The target is a bacterial CSD domain-containing protein.

Target sequence: MAKSKGTVKFFNSQKGFGFITPDSGGKELFVHVNSLEGGTVSLSEGQKVEYDEEEGRKGPEAKNVQGL

Starting antibody Fv, with VH and VL each numbered sequentially: VH: QVQLVQSGAEVKKPGASVKVSCKASGYTFTDYIMNWMRQAPGQGLEWMGWILISYDLTTYADKFQGRVTFTLDTSISTAYMELSRLRSDDTAVYYCARTDQRGPFSGPIDIWGQGTLVTVSS VL: DVVMTQSPLSLPVTLGQPASISCRSSQSLLNDNGVQLLHWYLQKPGQSPQLLIYEASKRASGVPDRFSGSGSGTDFTLKISRVEAEDVGVYYCMQTVNVTYTFGQGTKLEIK

This is the structural model for those sequences.
């Protein structure tokens, strides 16, 4: 399955979470710092990323998030 | 149907704390974001912050950082806002309001509680 | 913070006549997908605010089509094609482009 793409809208590095605006539109996606690839510990507002969208118990989330 | 019902009016002295409750009904409480706003008498609206309910993660407006705390009791679908070290200029109507499901940036705040008047007087 | 400036702050209108409210922002409210993150609220006397228009131009559920929104970037307009008595109250624009949401000062619409 091809990965989804989006733009980081917000990231709080102290609390380790953020939101991604999907390129496809629709809901903004929650991302937890533990879902970042390659040992990455933070994201920057405006950063282009690719990710897998997964439906979790708490709602849809971005997983396996990687900078482009 | 979908509604947010807040606790009753409060009168406080300077230096005290106040805790306002906001009970949700008619929707899945944990699927949404809860915001808190206030409105001083005769003034406009001011955003205080939000809580991502399912994650119990907060973001506070800088002005209130260090004085405000948002908490939850998900077993009764209720959000709380506590404001400490009250001053007379904290006199306002305090509102809870949820964000539409599109997310905190794309979704508007669509459902508001009835408001809670907090009066801080010496 | 994004500064939101409304004009006019007081708007007396004759019943049945049009009304127009301006909202200007200190920075663009456009997101990366071309969506204008500007919303309009009405606070009727003695009531909490209610959503009228979201994303600059989309009417919320139950809002009459005499209300319309337009604009882009930093300049936005709310129009009421024919003012009715139930439209009395204070109108606020609000932005969600960043984490500190901000409201305009409000425009008080009154029937003269």
């Amino acid at each position: 399955m091809a990965k989804s793409k989006g733009t980081v809208k917000f990231f709080n590095s102290q609390k380790g979470f953020g939101f991604i605006t999907p390129d496809s539109g629709g809901k903004e996606l929650f991302v937890h710092v533990n879902s970042l690839e390659g040992g990455t510990v933070s994201l920057s507002e405006g950063q282009k990323v690719e990710y897998d969208e997964e439906e979790g118990r708490k709602g849809p989330e971005a997983k396996n998030v990687q900078g482009l | 149907q979908v509604q947010l019902v807040q606790s009753g009016a409060e009168v406080k002295k300077p230096g005290a704390s106040v805790k306002v409750s906001c009970k949700a009904s008619g929707y899945t409480f944990t699927d949404y974001i809860m915001n808190w706003m206030r409105q001083a008498p005769g003034q406009g609206l001011e955003w205080m912050g939000w809580i991502l309910i399912s994650y119990d993660l907060t973001t506070y407006a800088d002005k209130f950082q260090g004085r405000v705390t948002f908490t939850l009791d998900t077993s009764i679908s209720t959000a709380y806002m506590e404001l400490s070290r009250l001053r007379s200029d904290d006199t306002a109507v305090y509102y809870c309001a949820r964000t539409d499901q599109r997310g905190p940036f794309s979704g508007p705040i669509d459902i508001w509680g009835q408001g809670t008047l907090v009066t801080v007087s010496s | 913070d994004v500064v939101m400036t409304q004009s006019p702050l007081s708007l007396p209108v004759t019943l049945g006549q049009p009304a127009s409210i301006s909202c200007r922002s200190s920075q663009s409210l456009l997101n990366d997908n071309g969506v204008q993150l500007l919303h309009w609220y009405l606070q009727k006397p003695g009531q909490s605010p209610q959503l009228l228009i979201y994303e600059a131009s989309k009417r919320a559920s139950g809002v009459p089509d005499r209300f319309s929104g337009s604009g882009s970037g930093t300049d936005f307009t709310l129009k009421i094609s024919r003012v009715e008595a139930e439209d009395v109250g204070v109108y606020y624009c609000m932005q969600t482009v960043n984490v500190t949401y901000t409201f305009g000062q409000g425009t008080k619409l009154e029937i003269k």

All structures and binding outcomes here are computed predictions, and none has been measured.

What happens with VH Thr99→His, at a CDR-H3 position that has no steady contact with the target?

Prediction: The mutant ranks far lower, and no reliable binding pose emerges. The larger ring may disturb the loop, but the contacts offer no explanation.

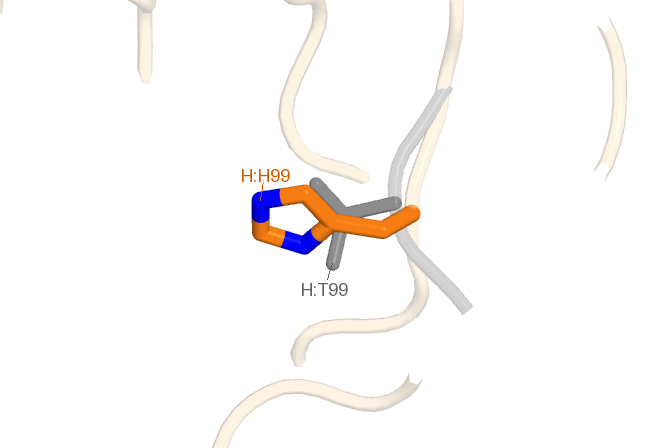
VH Thr99→His overlaid on the earlier pose, old side chain gray and new orange; target residues, blue in close-ups, are too distant to appear. The close-ups each come from a single predicted structure, whose polar contacts are dashed; a bond that most other predictions lack is treated as absent in the text.

What about VH Thr58→Gln/Gly103→Ser? In CDR-H2, Thr58 hydrogen-bonds to target Lys15 through backbone and side chain; in CDR-H3, Gly103 grazes target Glu28.

Prediction: The modelled interface improves, making this the baseline. Gln58 keeps the side-chain bond, and Ser103 brushes target Lys27 and Glu28. VH Trp50, Thr59 and Pro104 gain contacts with target Phe10, Asn12 and Glu28, respectively. The loops may sit more snugly, though neither substitution can be credited alone.

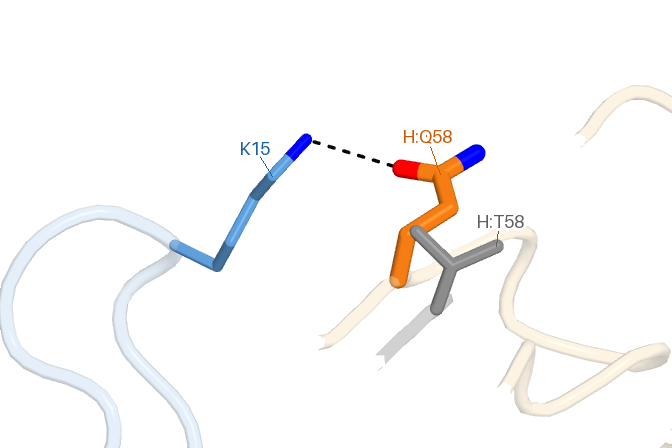
VH Thr58→Gln beside target Lys15.

How does VH Ser54→Glu/Phe105→Leu fare? Ser54 in CDR-H2 rests against target Lys58, while Phe105 in CDR-H3 nestles among target Lys9, Phe10, Phe19 and Glu28.

Prediction: It is predicted to bind far worse, with no convincing pose. Glutamate could in principle pair with lysine, but leucine may fit the aromatic patch less well than a flat ring.

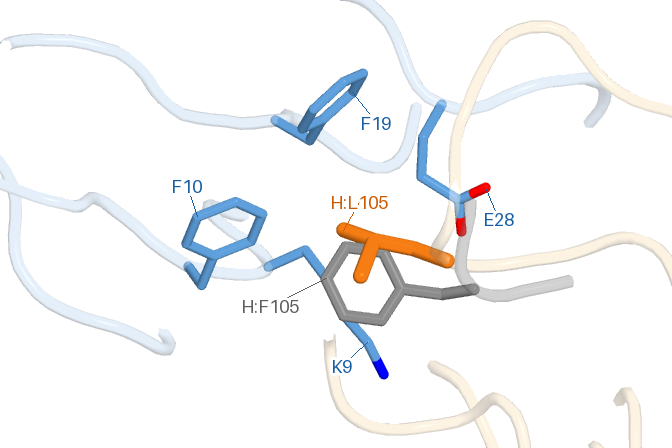
VH Phe105→Leu among target Lys9, Phe10, Phe19 and Glu28.

What does VL Asn33→Asp do in CDR-L1, where asparagine hydrogen-bonds to the backbone of target Pro22?

Prediction: The mutant ranks lower. Asp33 bonds to the backbone of target Gly26 instead, and CDR-H3 loses contacts with target Pro60 and Glu28. A negative charge may be unwelcome near that glutamate.

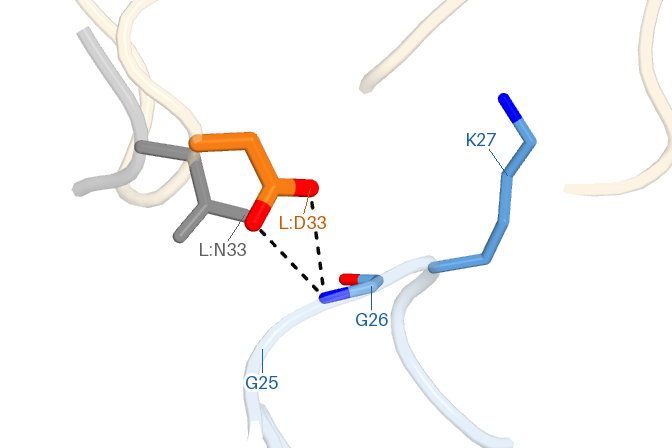
VL Asn33→Asp near target Gly25, Gly26 and Lys27, with the old binder overlaid on the new pose.

What does VH Thr99→His do on the current baseline, where threonine still lacks a steady target contact?

Prediction: This time it ranks higher and is kept. His99 has no steady contact either, but VH Gln65, Gln101 and Arg102 gain hydrogen bonds to target Gln14, Lys27 and the Lys58 backbone, respectively. Some CDR-H3 contacts with target Pro60 and Glu28 disappear. The effect seems indirect and dependent on VH Gln58, Ser103 or both.

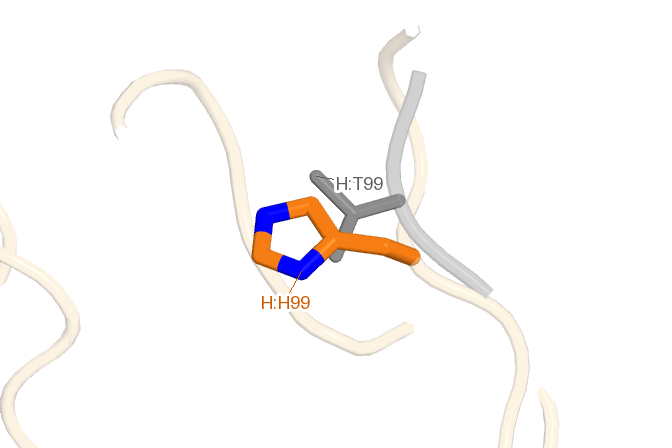
VH Thr99→His, with no target residue near enough to draw.

What follows from VH Leu57→Gly/Phe105→His? Leu57 in CDR-H2 lies against target Phe17 and Phe30, and Phe105 covers the patch around target Phe10 and Phe19.

Prediction: The modelled interface deteriorates sharply, leaving no dependable pose. Removing one side chain and making another polar probably strips hydrophobic cover from these rings.

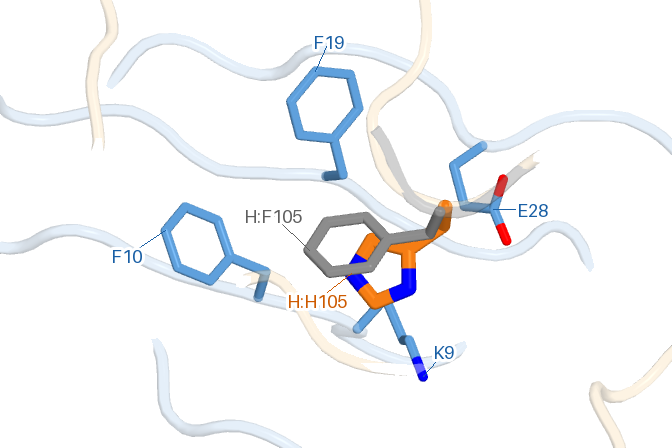
VH Phe105→His overlaid on the earlier pose, with target Lys9, Phe10, Phe19 and Glu28.

And VH Pro104→Phe/VL Asn33→Leu? The CDR-H3 proline touches target Phe19, while the asparagine now contacts target Gly26 and bonds to its backbone.

Prediction: The mutant ranks far lower and cannot be placed reliably. Proline may be needed to shape the loop, and leucine cannot supply a side-chain hydrogen bond.

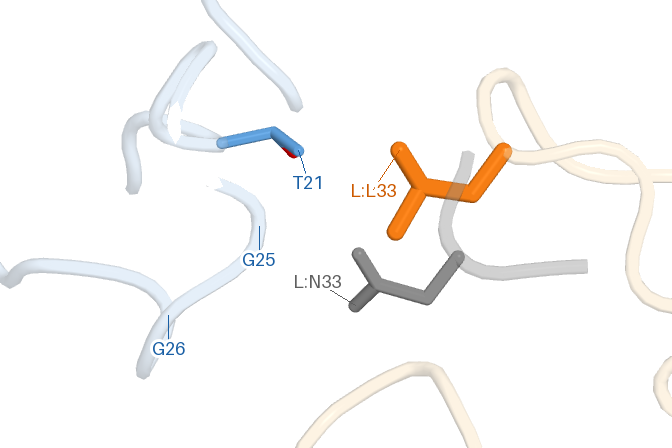
VL Asn33→Leu near target Thr21, Gly25 and Gly26.

What comes of VH Leu52→Val/Phe105→Trp? Leu52 in CDR-H2 meets target Phe17, Phe19 and Phe30, adjoining the patch under Phe105.

Prediction: Far worse binding is expected, and the pose is uncertain. Both positions stay hydrophobic, so fit probably matters: valine may be too short, or tryptophan too bulky.

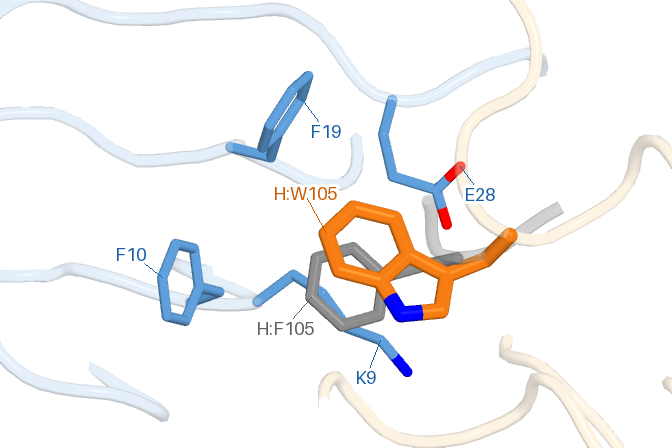
VH Phe105→Trp among target Lys9, Phe10, Phe19 and Glu28.

How about VH Ile53→Val/VL Asn98→Arg? Ile53 in CDR-H2 has no consistent target contact, and Asn98 in CDR-L3 only skims target Lys9.

Prediction: The mutant is predicted to bind better and becomes the baseline. Arg98 forms a salt bridge with target Glu45, while Val53 remains without a steady partner. VH Ser106 gains a hydrogen bond to target Glu28, though VH Gln65 and Gln101 lose their target bonds. The new charge pair is a plausible cause, but is not tested alone.

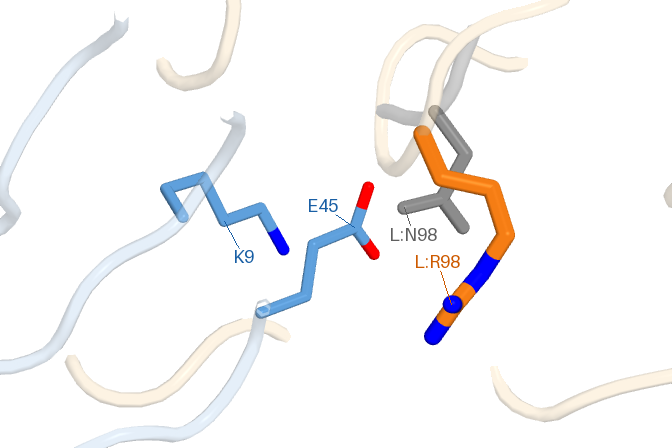
VL Asn98→Arg with target Lys9 and Glu45.

What if CDR-H3 takes VH Arg102→Tyr/Phe105→Tyr? Arg102 leans on target Lys27, Phe105 occupies its aromatic patch, and both backbones bond to target Glu28.

Prediction: The mutant ranks far lower. Tyr105 keeps the same packing partners, Tyr102 moves to target Pro60, and both backbone bonds vanish. VL Asn33 gains contact with target Gly25, which apparently cannot offset the lost anchoring.

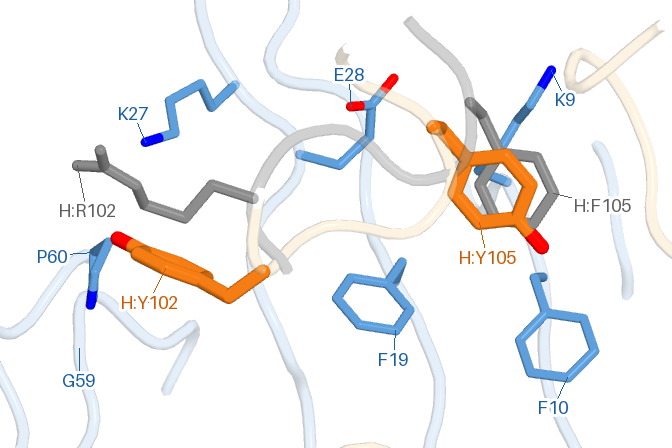
VH Arg102→Tyr/Phe105→Tyr with target residues including Phe10, Phe19, Lys27, Glu28 and Pro60.

Where does VH Leu52→Ile/Pro104→Met lead? Leu52 spans target Phe17, Phe19 and Phe30, and Pro104 sits against target Phe19 and Glu28.

Prediction: The modelled interface deteriorates greatly, with no trustworthy pose. Altered branching at VH 52 or a more flexible CDR-H3 could spoil the fit.

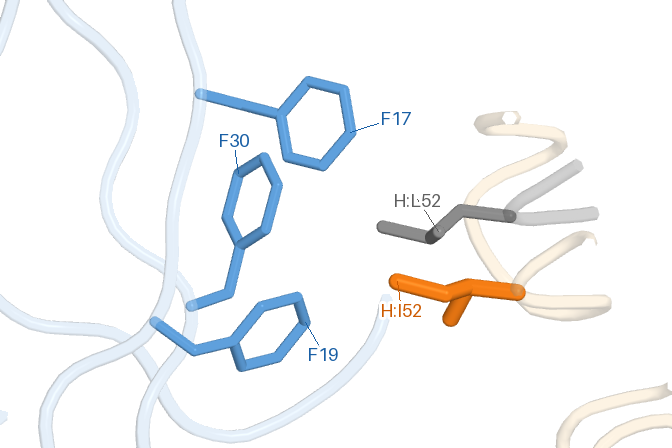
VH Leu52→Ile beside target Phe17, Phe19 and Phe30.

What about VH Leu57→Val/Ser103→Asp? Leu57 contacts target Phe17 and Phe30, while Ser103 just reaches target Glu28.

Prediction: It ranks lower, although Asp103 forms a salt bridge with target Lys27. Val57 retains only Phe17, and VH Trp50 and Ser106 lose contacts with target Phe10 and Glu28. These losses seem to outweigh the added charge pair.

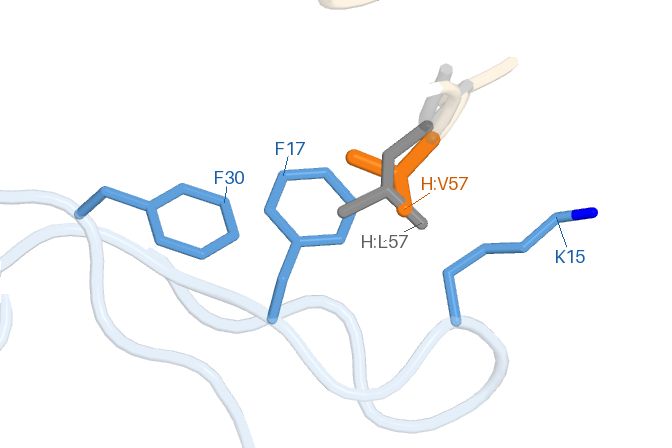
VH Leu57→Val with target Lys15, Phe17 and Phe30.

How does VH Gln58→Thr/VL Asn33→Arg compare? Gln58 hydrogen-bonds to target Asn12 and Lys15, and Asn33 lightly brushes target Thr21, Gly25 and Gly26.

Prediction: The mutant is predicted to bind worse. Thr58 bonds to Lys15 but not Asn12; Arg33 meets Gly25 and forms a salt bridge with target Glu28. Either substitution could be responsible.

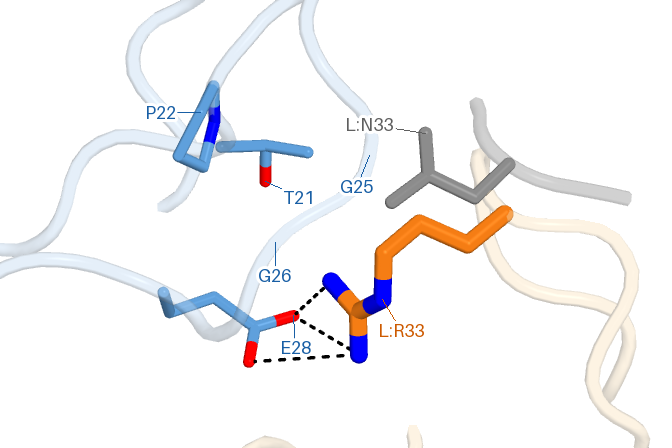
VL Asn33→Arg near target Thr21, Pro22, Gly25, Gly26 and Glu28.

And VL Asn33→Arg alone, replacing those same light contacts?

Prediction: It ranks far below the baseline. Arg33 lies against target Gly25 and bonds to the Gly26 backbone, while VH Trp50 and Thr59 lose their packing against target Phe10, and VH Gln58 its bond to target Asn12. The long side chain may shift the binder, so Thr58 need not explain the previous decline.

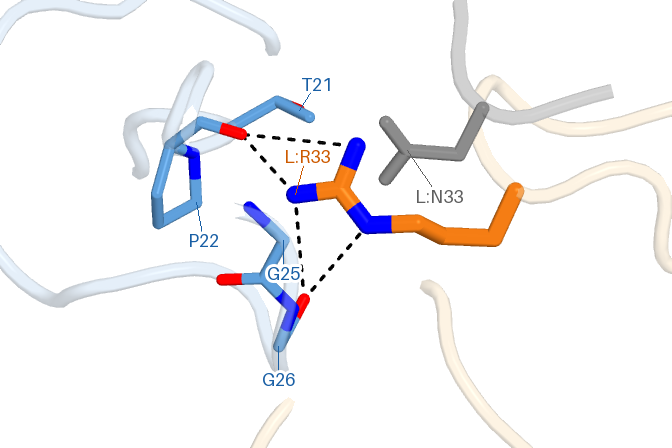
VL Asn33→Arg near target Thr21, Pro22, Gly25 and Gly26.

What results from VH Thr59→Val/Pro104→Leu? Thr59 in CDR-H2 touches target Phe10 and hydrogen-bonds to target Asn12; Pro104 contacts target Phe19 and Glu28.

Prediction: Predicted binding is far worse, without a credible pose. Valine lacks threonine's hydroxyl and leucine lacks proline's backbone constraint, and either loss may matter.

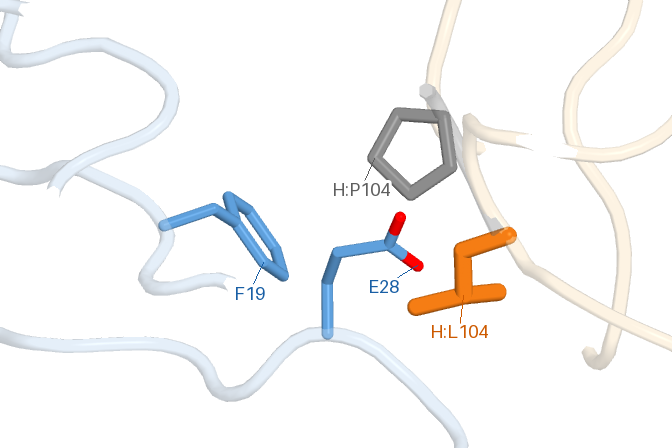
VH Pro104→Leu beside target Phe19 and Glu28.

What does VH Ser54→Phe/Asp100→Leu change? Ser54 touches target Lys58, and Asp100 in CDR-H3 forms a salt bridge with target Lys27.

Prediction: The modelled interface deteriorates. Phe54 keeps the Lys58 contact and adds a backbone bond, and contacts appear elsewhere with target Lys15, Thr21 and Lys27. However, Leu100 finds no steady partner and VH Ser106 loses its bond to target Glu28, probably costing more than is gained.

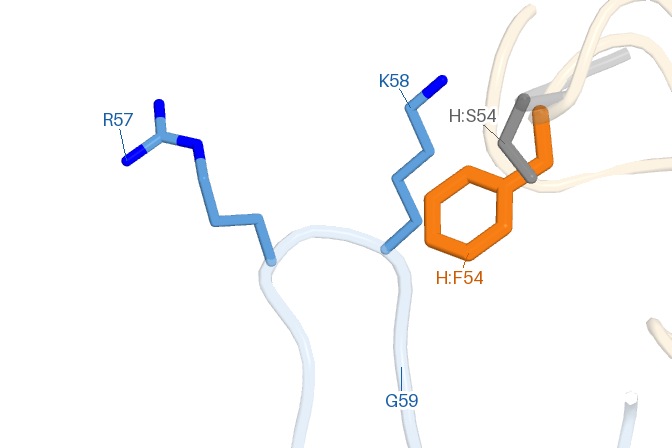
VH Ser54→Phe with target Arg57, Lys58 and Gly59.

What happens with VH Trp50→Tyr, where the CDR-H2 tryptophan rests on target Phe10?

Prediction: The mutant ranks far lower, with no well-defined pose. The smaller ring may cover Phe10 poorly or give neighbouring loops less support.

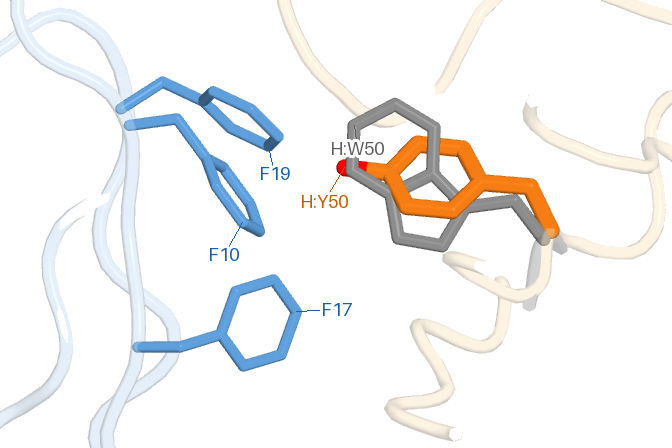
VH Trp50→Tyr overlaid on the earlier pose, with target Phe10, Phe17 and Phe19.

The best design carries VH Ile53→Val/Thr58→Gln/Thr99→His/Gly103→Ser and VL Asn98→Arg. It ranks far above the start, with moderate confidence in its modelled interface.

Final sequence: VH: QVQLVQSGAEVKKPGASVKVSCKASGYTFTDYIMNWMRQAPGQGLEWMGWILVSYDLQTYADKFQGRVTFTLDTSISTAYMELSRLRSDDTAVYYCARHDQRSPFSGPIDIWGQGTLVTVSS VL: DVVMTQSPLSLPVTLGQPASISCRSSQSLLNDNGVQLLHWYLQKPGQSPQLLIYEASKRASGVPDRFSGSGSGTDFTLKISRVEAEDVGVYYCMQTVRVTYTFGQGTKLEIK

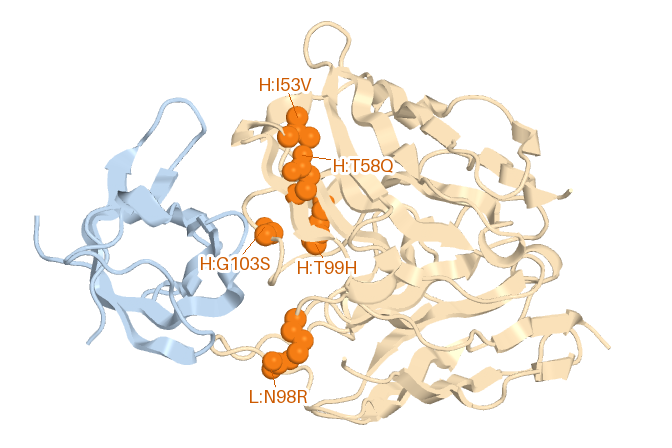
The final complex, with the target pale blue, the binder pale orange and substituted side chains as orange spheres.

What does this target want from a binder? The predictions favor closely fitted hydrophobic cover for target Phe10, Phe17, Phe19 and Phe30. That means aromatic rings at VH Trp50, Tyr55 and Phe105, leucines at VH 52 and 57, rigid VH Pro104, and compact VL Val99.

Around this core, they favor matched polar partners. VH Asp100 pairs with target Lys27, and VL Arg98 with target Glu45. VH Gln58 and Thr59 hydrogen-bond to target Lys15 and Asn12, VH Tyr55 to target Glu61, and VH Ser106 and the CDR-H3 backbone to target Glu28. VH His99 is favored only with the substitutions at VH 58 and 103 already present.

The predictions argue against tyrosine at VH 50, aspartate or arginine at VL 33, and trading core packing for a peripheral salt bridge. Every mutant replacing VH Leu52, Leu57, Pro104 or Phe105 also ranks lower, even with similar side chains, though each carries a second substitution that may share the blame.